# Substitutions in a minibinder against a Fictibacillus DUF4176 protein

The target was a DUF4176 domain-containing protein from Fictibacillus.

Target sequence: MTEKFPLPIGTVVTLEGSDRPVMIYGRMPIAGDEVLFDYIGCSYPTGHSNSNNNIYFQHCKIQSILHKGYISEEEEDLSIKLEVERERLREDEETSEEGV

Starting binder sequence: SAEDRELARLVRSFMASVSAAFPNERLSRREARIFGAALFRLVKRNPEIREQVERNSQRAGAPTVGEVKEFTRSLLQNPEFRRLLEEERRRRQ

All structures and binding outcomes described here were predicted from modeled complexes, not measured.

## Mutant 1: V65D

In the starting binder, which served as the reference, V65 of helix 4 rested against target N52, N54 and Y56 and made a backbone-to-backbone hydrogen bond with N54. The V65D form was predicted to grip the target far less tightly. It could not be placed reliably on the target, perhaps because burying a charge against Y56 meant shedding water without compensation.

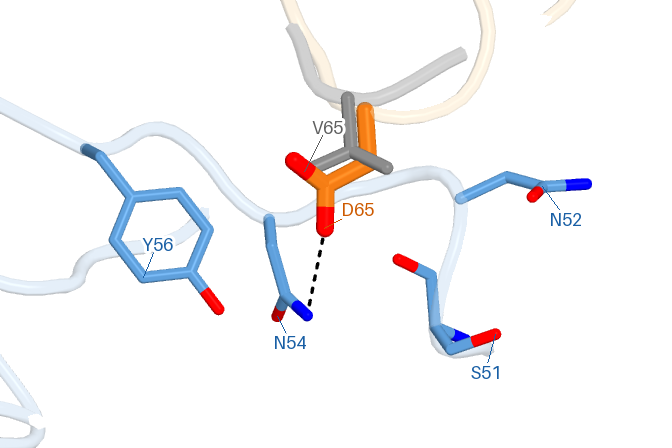
V65D is shown near target N52, N54 and Y56, with the old side chain gray, the new one orange and target residues blue. The close-ups each come from a single predicted structure, whose polar contacts are dashed; only those that persist from model to model count as bonds in the text.

## Mutant 2: A60D+V65Y

Binder A60, in the loop before helix 4, only grazed target K61, while V65 lay against target N52, N54 and Y56. The A60D+V65Y complex was predicted to be much weaker than the reference, and its arrangement was uncertain. Tyrosine may have been too large to let the backbones meet, although a contribution from A60D could not be excluded.

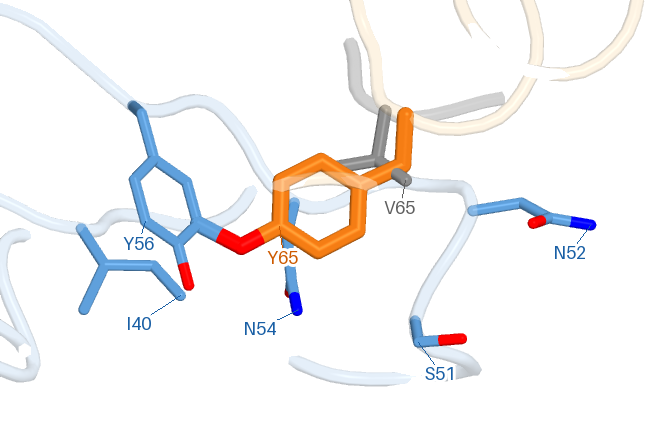
V65Y is shown with target I40, N52, N54 and Y56.

## Mutant 3: A20W

A20, on binder helix 1, sat against the rings of target F37 and Y56. The A20W variant was expected to bind far less strongly, and no dependable binding arrangement emerged. Alanine lets a helix lie close to an aromatic surface, so tryptophan probably needed more room than was available.

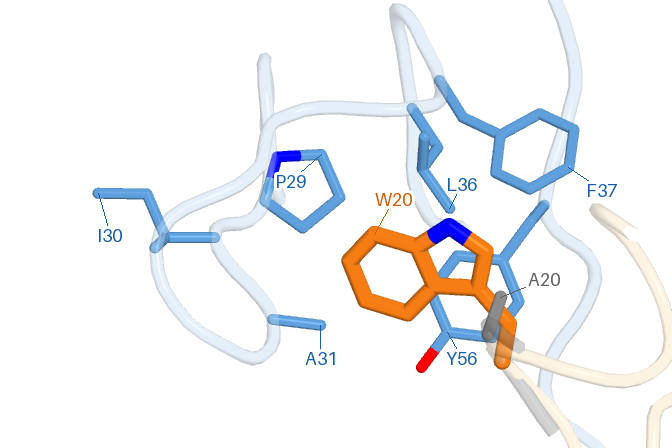
A20W is shown with target A31, L36, F37 and Y56.

## Mutant 4: E67N

Binder E67, in helix 4, formed a salt bridge with target R20. Applied to the reference, E67N was roughly neutral for predicted binding and was not kept. The asparagine made no lasting target contact. The bridge apparently contributed little, as is common where water competes for both charges.

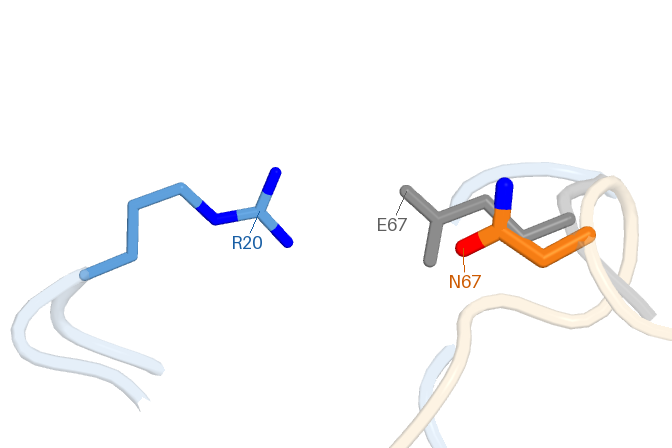
E67N is shown beside target R20.

## Mutant 5: R73E

Farther along binder helix 4, R73 had no persistent contact with the target. Predicted binding was essentially unaffected by R73E, and the reference stood. Glutamate found no partner either, suggesting that this position was too far from the interface for a charge reversal to matter.

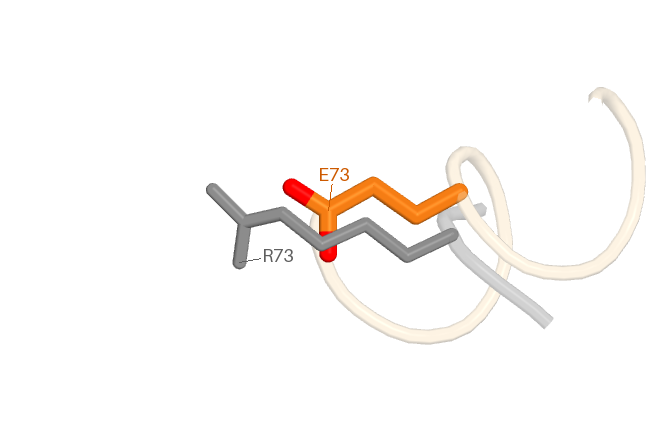
R73E is shown with no target residue near enough to draw.

## Mutant 6: V65H

This substitution replaced the binder valine next to target N52, N54 and Y56 with histidine. Engineered into the reference, V65H greatly loosened predicted binding and left the binder's position unresolved. Like aspartate and tyrosine, histidine brought polar atoms and a different shape to a site that seemed to suit a compact, nonpolar side chain.

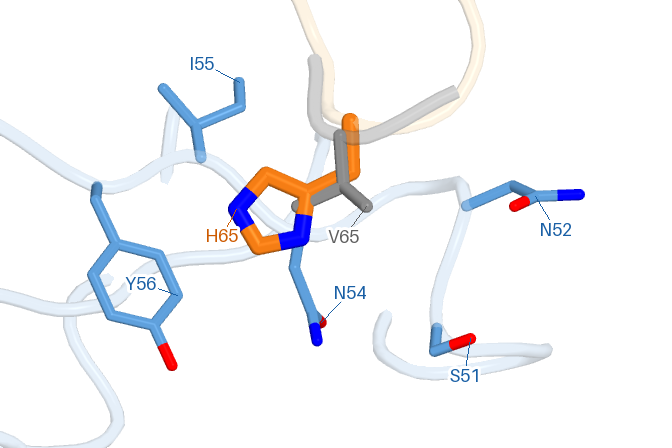
V65H is shown with target N52, N54, I55 and Y56.

## Mutant 7: A20W+T64F

Binder A20 touched target F37 and Y56, and T64, just before helix 4, touched target N53 and I55. The A20W+T64F form was modeled as gripping far less tightly, with no trustworthy placement. A20W had done this alone, so the result said little about phenylalanine at position 64.

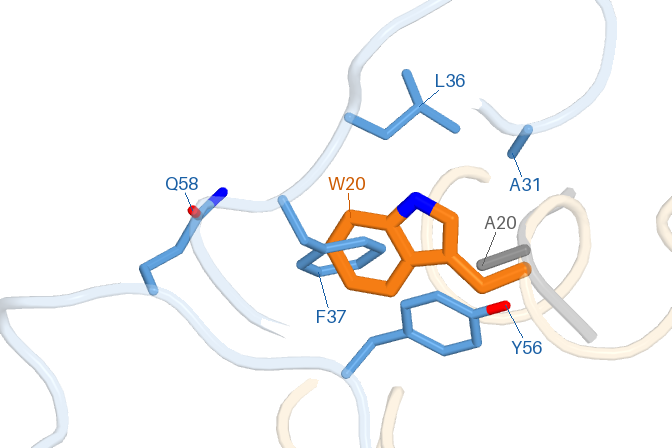
A20W is shown near target F37 and Y56, with the variant laid onto the earlier design's pose.

## Mutant 8: A62W

Binder A62, in the loop before helix 4, leaned on target L15. The A62W complex was predicted to be weaker than the reference. Tryptophan touched target L15, F57 and K61 and hydrogen-bonded to the backbone of target E16, but binder Q58 lost its contact with target F57. Fitting the large ring may have displaced the loop, at a cost the added contacts did not repay.

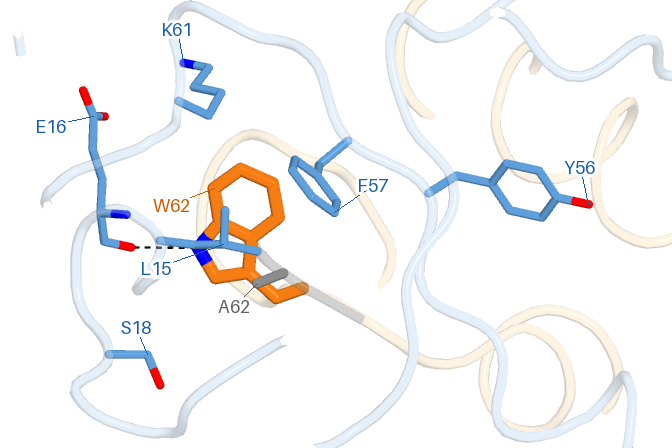
A62W is shown with target L15, E16, F57 and K61.

## Mutant 9: A62V

Here the binder alanine against target L15 became valine. The A62V variant was expected to bind about as strongly as the reference and was not adopted. Valine kept the L15 contact and added none, suggesting room for modest nonpolar growth but little reward for it.

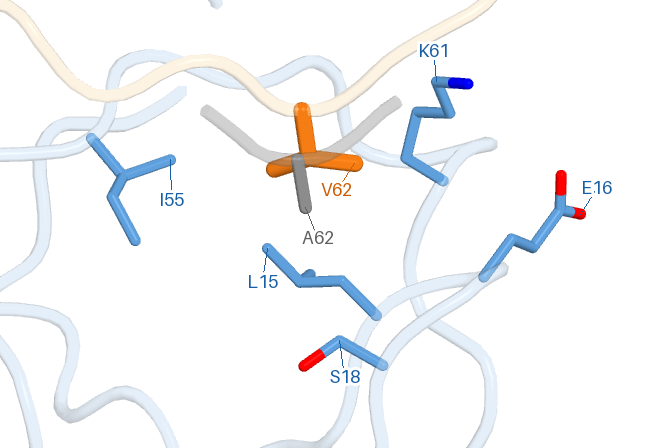
A62V is shown with target L15, E16 and I55.

## Mutant 10: V65A

This substitution shortened binder V65, the neighbor of target N52, N54 and Y56. Applied to the reference, V65A was about neutral for predicted binding, and valine stayed.

Alanine retained the N52 contact and the backbone hydrogen bond with N54. Side-chain packing against N54 and Y56 disappeared, as did the contact between binder T64 and target N53. Given the earlier substitutions here, letting the backbones pair seemed more important than filling the space.

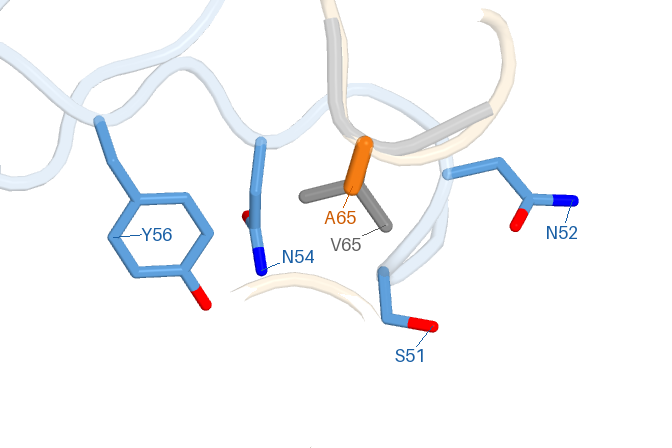
V65A is shown with target N52, N54 and Y56.

## Mutant 11: S17A+V65H

Binder S17, on helix 1, brushed target F37, while V65 met target N52, N54 and Y56. Predicted binding was sharply diminished by S17A+V65H, and the model gave no credible arrangement. V65H alone had behaved the same way, so S17A evidently offered no rescue, and its own effect remained unknown.

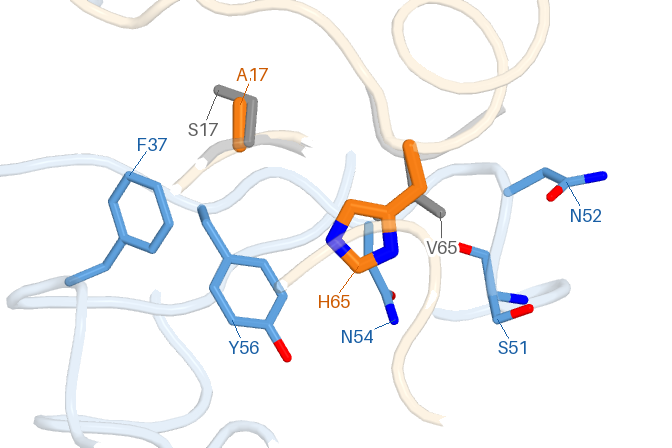
V65H and S17A are shown with target F37, N52, N54 and Y56.

## Mutant 12: A16K

A16, on binder helix 1, touched target F37. Engineered into the reference, A16K tightened predicted binding, and this mutant became the new reference. Lysine contacted both L36 and F37 in the target loop, with no salt bridge. Its flexible hydrocarbon stem may have covered these nonpolar residues while its charged tip stayed in water.

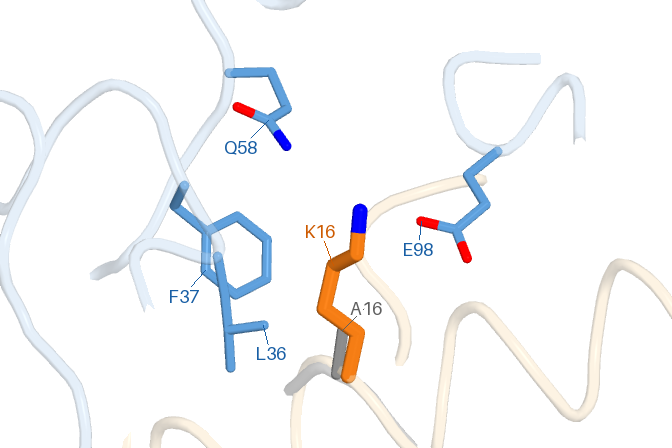
A16K is shown with target L36, F37, Q58 and E98.

## Mutant 13: K16W+A62W

Binder K16 lay along target L36 and F37. Binder A62 touched target L15 and, in this reference, hydrogen-bonded through its backbone to target R20. The K16W+A62W form was predicted to grip far less tightly and could not be positioned with confidence. A62W alone had been unfavorable in the starting binder, and another rigid ring may have compounded the problem, but their shares could not be separated.

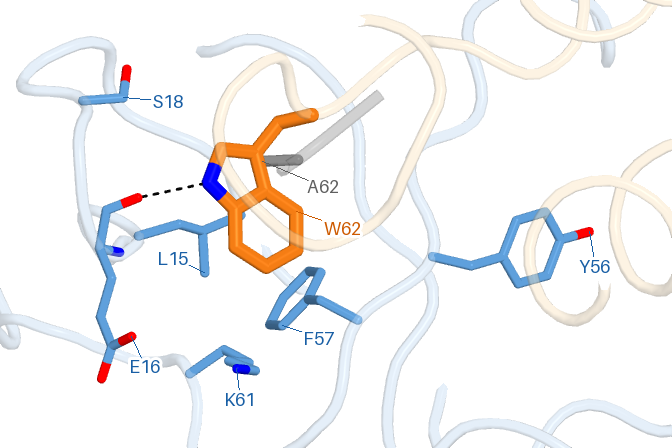
A62W is shown with target L15, E16, F57 and K61.

## Mutant 14: Q58E

Binder Q58, in the loop before helix 4, rested on target F37 and F57. The Q58E complex was predicted to be tighter than the reference and took its place, carrying A16K forward.

Glutamate kept both aromatic contacts, touched target Q58 and hydrogen-bonded to that residue's backbone. Its own backbone also bonded to target K61. A carboxylate is a strong acceptor for a backbone NH, which plausibly anchored the loop, and the nearby positive charge of K61 may have helped.

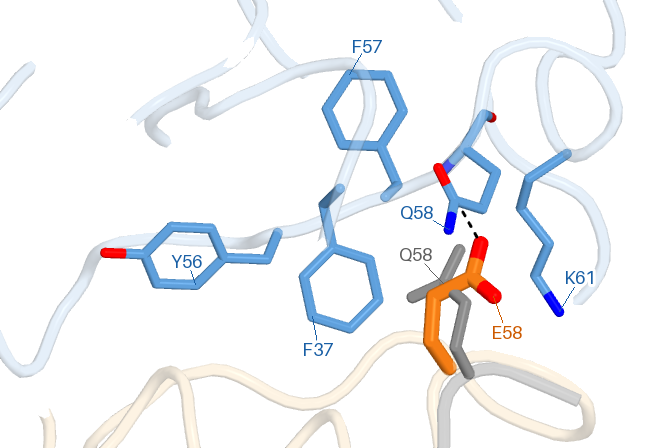
Binder Q58E is shown with target F37, F57, Q58 and K61.

## Mutant 15: S17D+R59I

Binder S17 made only glancing contact with target F37, and the backbone of binder R59, in the loop, hydrogen-bonded to target K61. The S17D+R59I variant was expected to bind more strongly and became the reference, retaining A16K and Q58E.

D17 and I59 made the same contacts as their predecessors, so these did not explain the gain. Removing an arginine near target K61 might have eased repulsion, but neither substitution was tested alone.

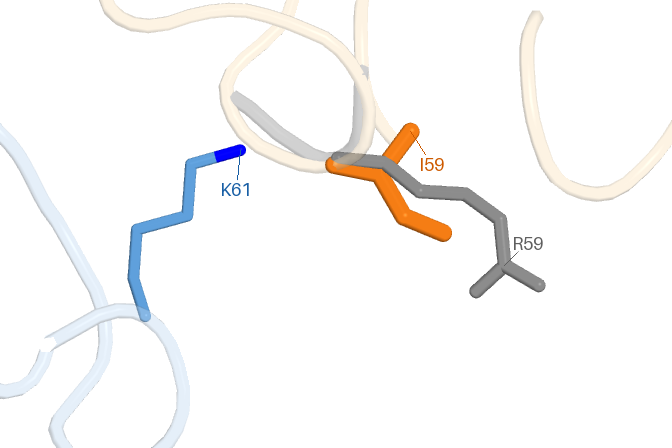
R59I is shown beside target K61.

## Mutant 16: S19I+A62W

Binder S19, on helix 1, skimmed target L36, and A62 sat against target L15. Applied to the reference, S19I+A62W strongly disfavored predicted binding.

Isoleucine settled against L36, while tryptophan touched target L15, S18, R20, V22 and I55 and hydrogen-bonded to S18. However, binder G61 lost its backbone hydrogen bond to target K61. As in mutant 8, tryptophan may have gained contacts by disturbing its own loop, though S19I could have shared in the loss.

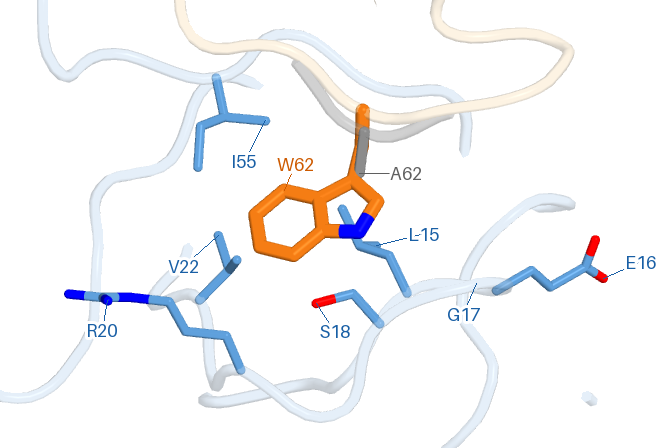
A62W is shown with target L15, S18, R20, V22 and I55.

## Mutant 17: K16F

In the current reference, binder K16 contacted target F37 but no longer L36. Predicted binding was diminished by K16F, so lysine stayed. Phenylalanine touched both L36 and F37, yet binder T64 lost its hydrogen bond to the backbone of target N52. A rigid ring may have shifted the binder where flexible lysine could adapt.

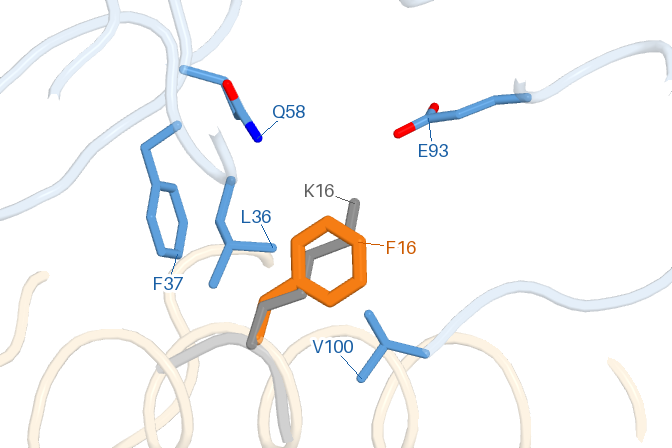
K16F is shown with target L36, F37 and Q58.

## Mutant 18: T64S

Binder T64 hydrogen-bonded to the backbone of target N52 and nestled against target N53 and I55. Engineered into the reference, T64S greatly loosened predicted binding and left no reliable placement. Serine keeps the hydroxyl but lacks the methyl group, which probably supplied packing and held the hydroxyl in position.

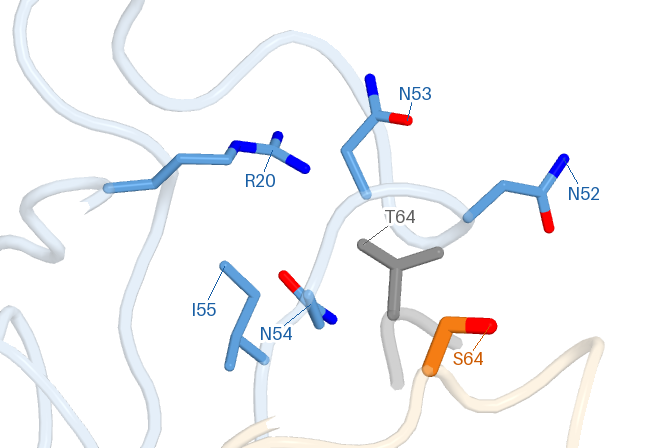
T64S is shown with target N52, N53, N54 and I55.

## Mutant 19: E58Q

Binder E58 touched target F37, F57 and Q58, bonding to the backbone of Q58 and, through its own backbone, to target K61. The E58Q form, which restored the original glutamine, was predicted to grip less tightly and was set aside.

Glutamine kept the aromatic contacts and the K61 bond, but lost target Q58 and bonded to the backbone of target Y56 instead. This reversal supported the inference that the carboxylate suited the site better than an amide of similar size.

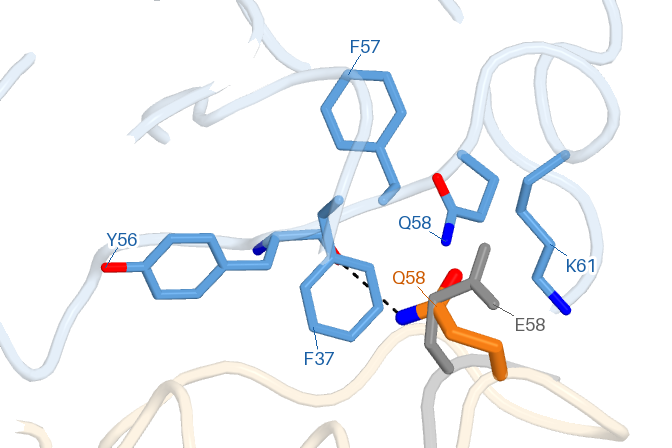
Binder E58Q is shown with target F37, Y56, F57, Q58 and K61.

## The final design

The best design was mutant 15, carrying A16K+S17D+Q58E+R59I. It was predicted to bind far better than the starting binder, with a confidently modeled interface.

Final binder sequence: SAEDRELARLVRSFMKDVSAAFPNERLSRREARIFGAALFRLVKRNPEIREQVERNSEIAGAPTVGEVKEFTRSLLQNPEFRRLLEEERRRRQ

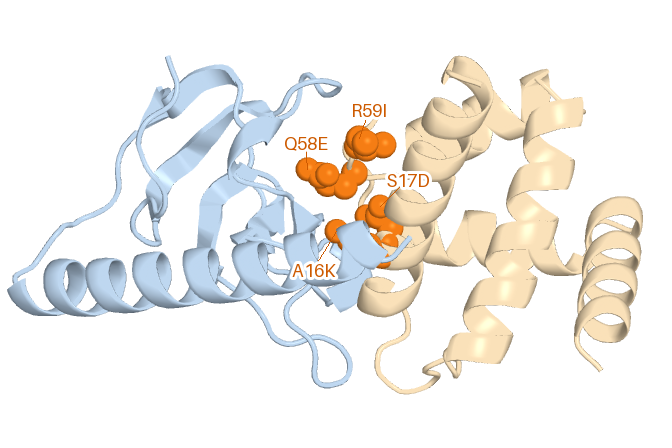
The final complex is shown with the target pale blue, the binder pale orange and side chains that differ from the start as orange spheres.

## What this target wants from a binder

The predictions favored a close fit against target N52 through Y56. Binder V65 and G66 paired their backbones with this stretch, and binder K69 hydrogen-bonded to N52. Position 64 was best served by threonine, with both hydroxyl and methyl. Position 65 suited a small nonpolar side chain, valine or alanine, whereas mutants carrying aspartate, histidine or tyrosine fared very poorly.

Around target F37, the models favored small alanine at binder position 20, flexible lysine at 16 and glutamate at 58, where the carboxylate could reach the target backbone. The neighboring binder loop offered backbone hydrogen bonds to target K61, and alanine or valine at 62 sufficed against target L15. D17 and I59 were favored as a pair. The charges at binder 67 and 73 appeared dispensable, while the salt bridge from binder R26 to target D33 was present at both start and finish but went untested.

Above all, the predictions argued against aromatic bulk at binder positions 16, 20, 62 and 65. Even when a ring added contacts, an existing contact was lost elsewhere and predicted binding fell.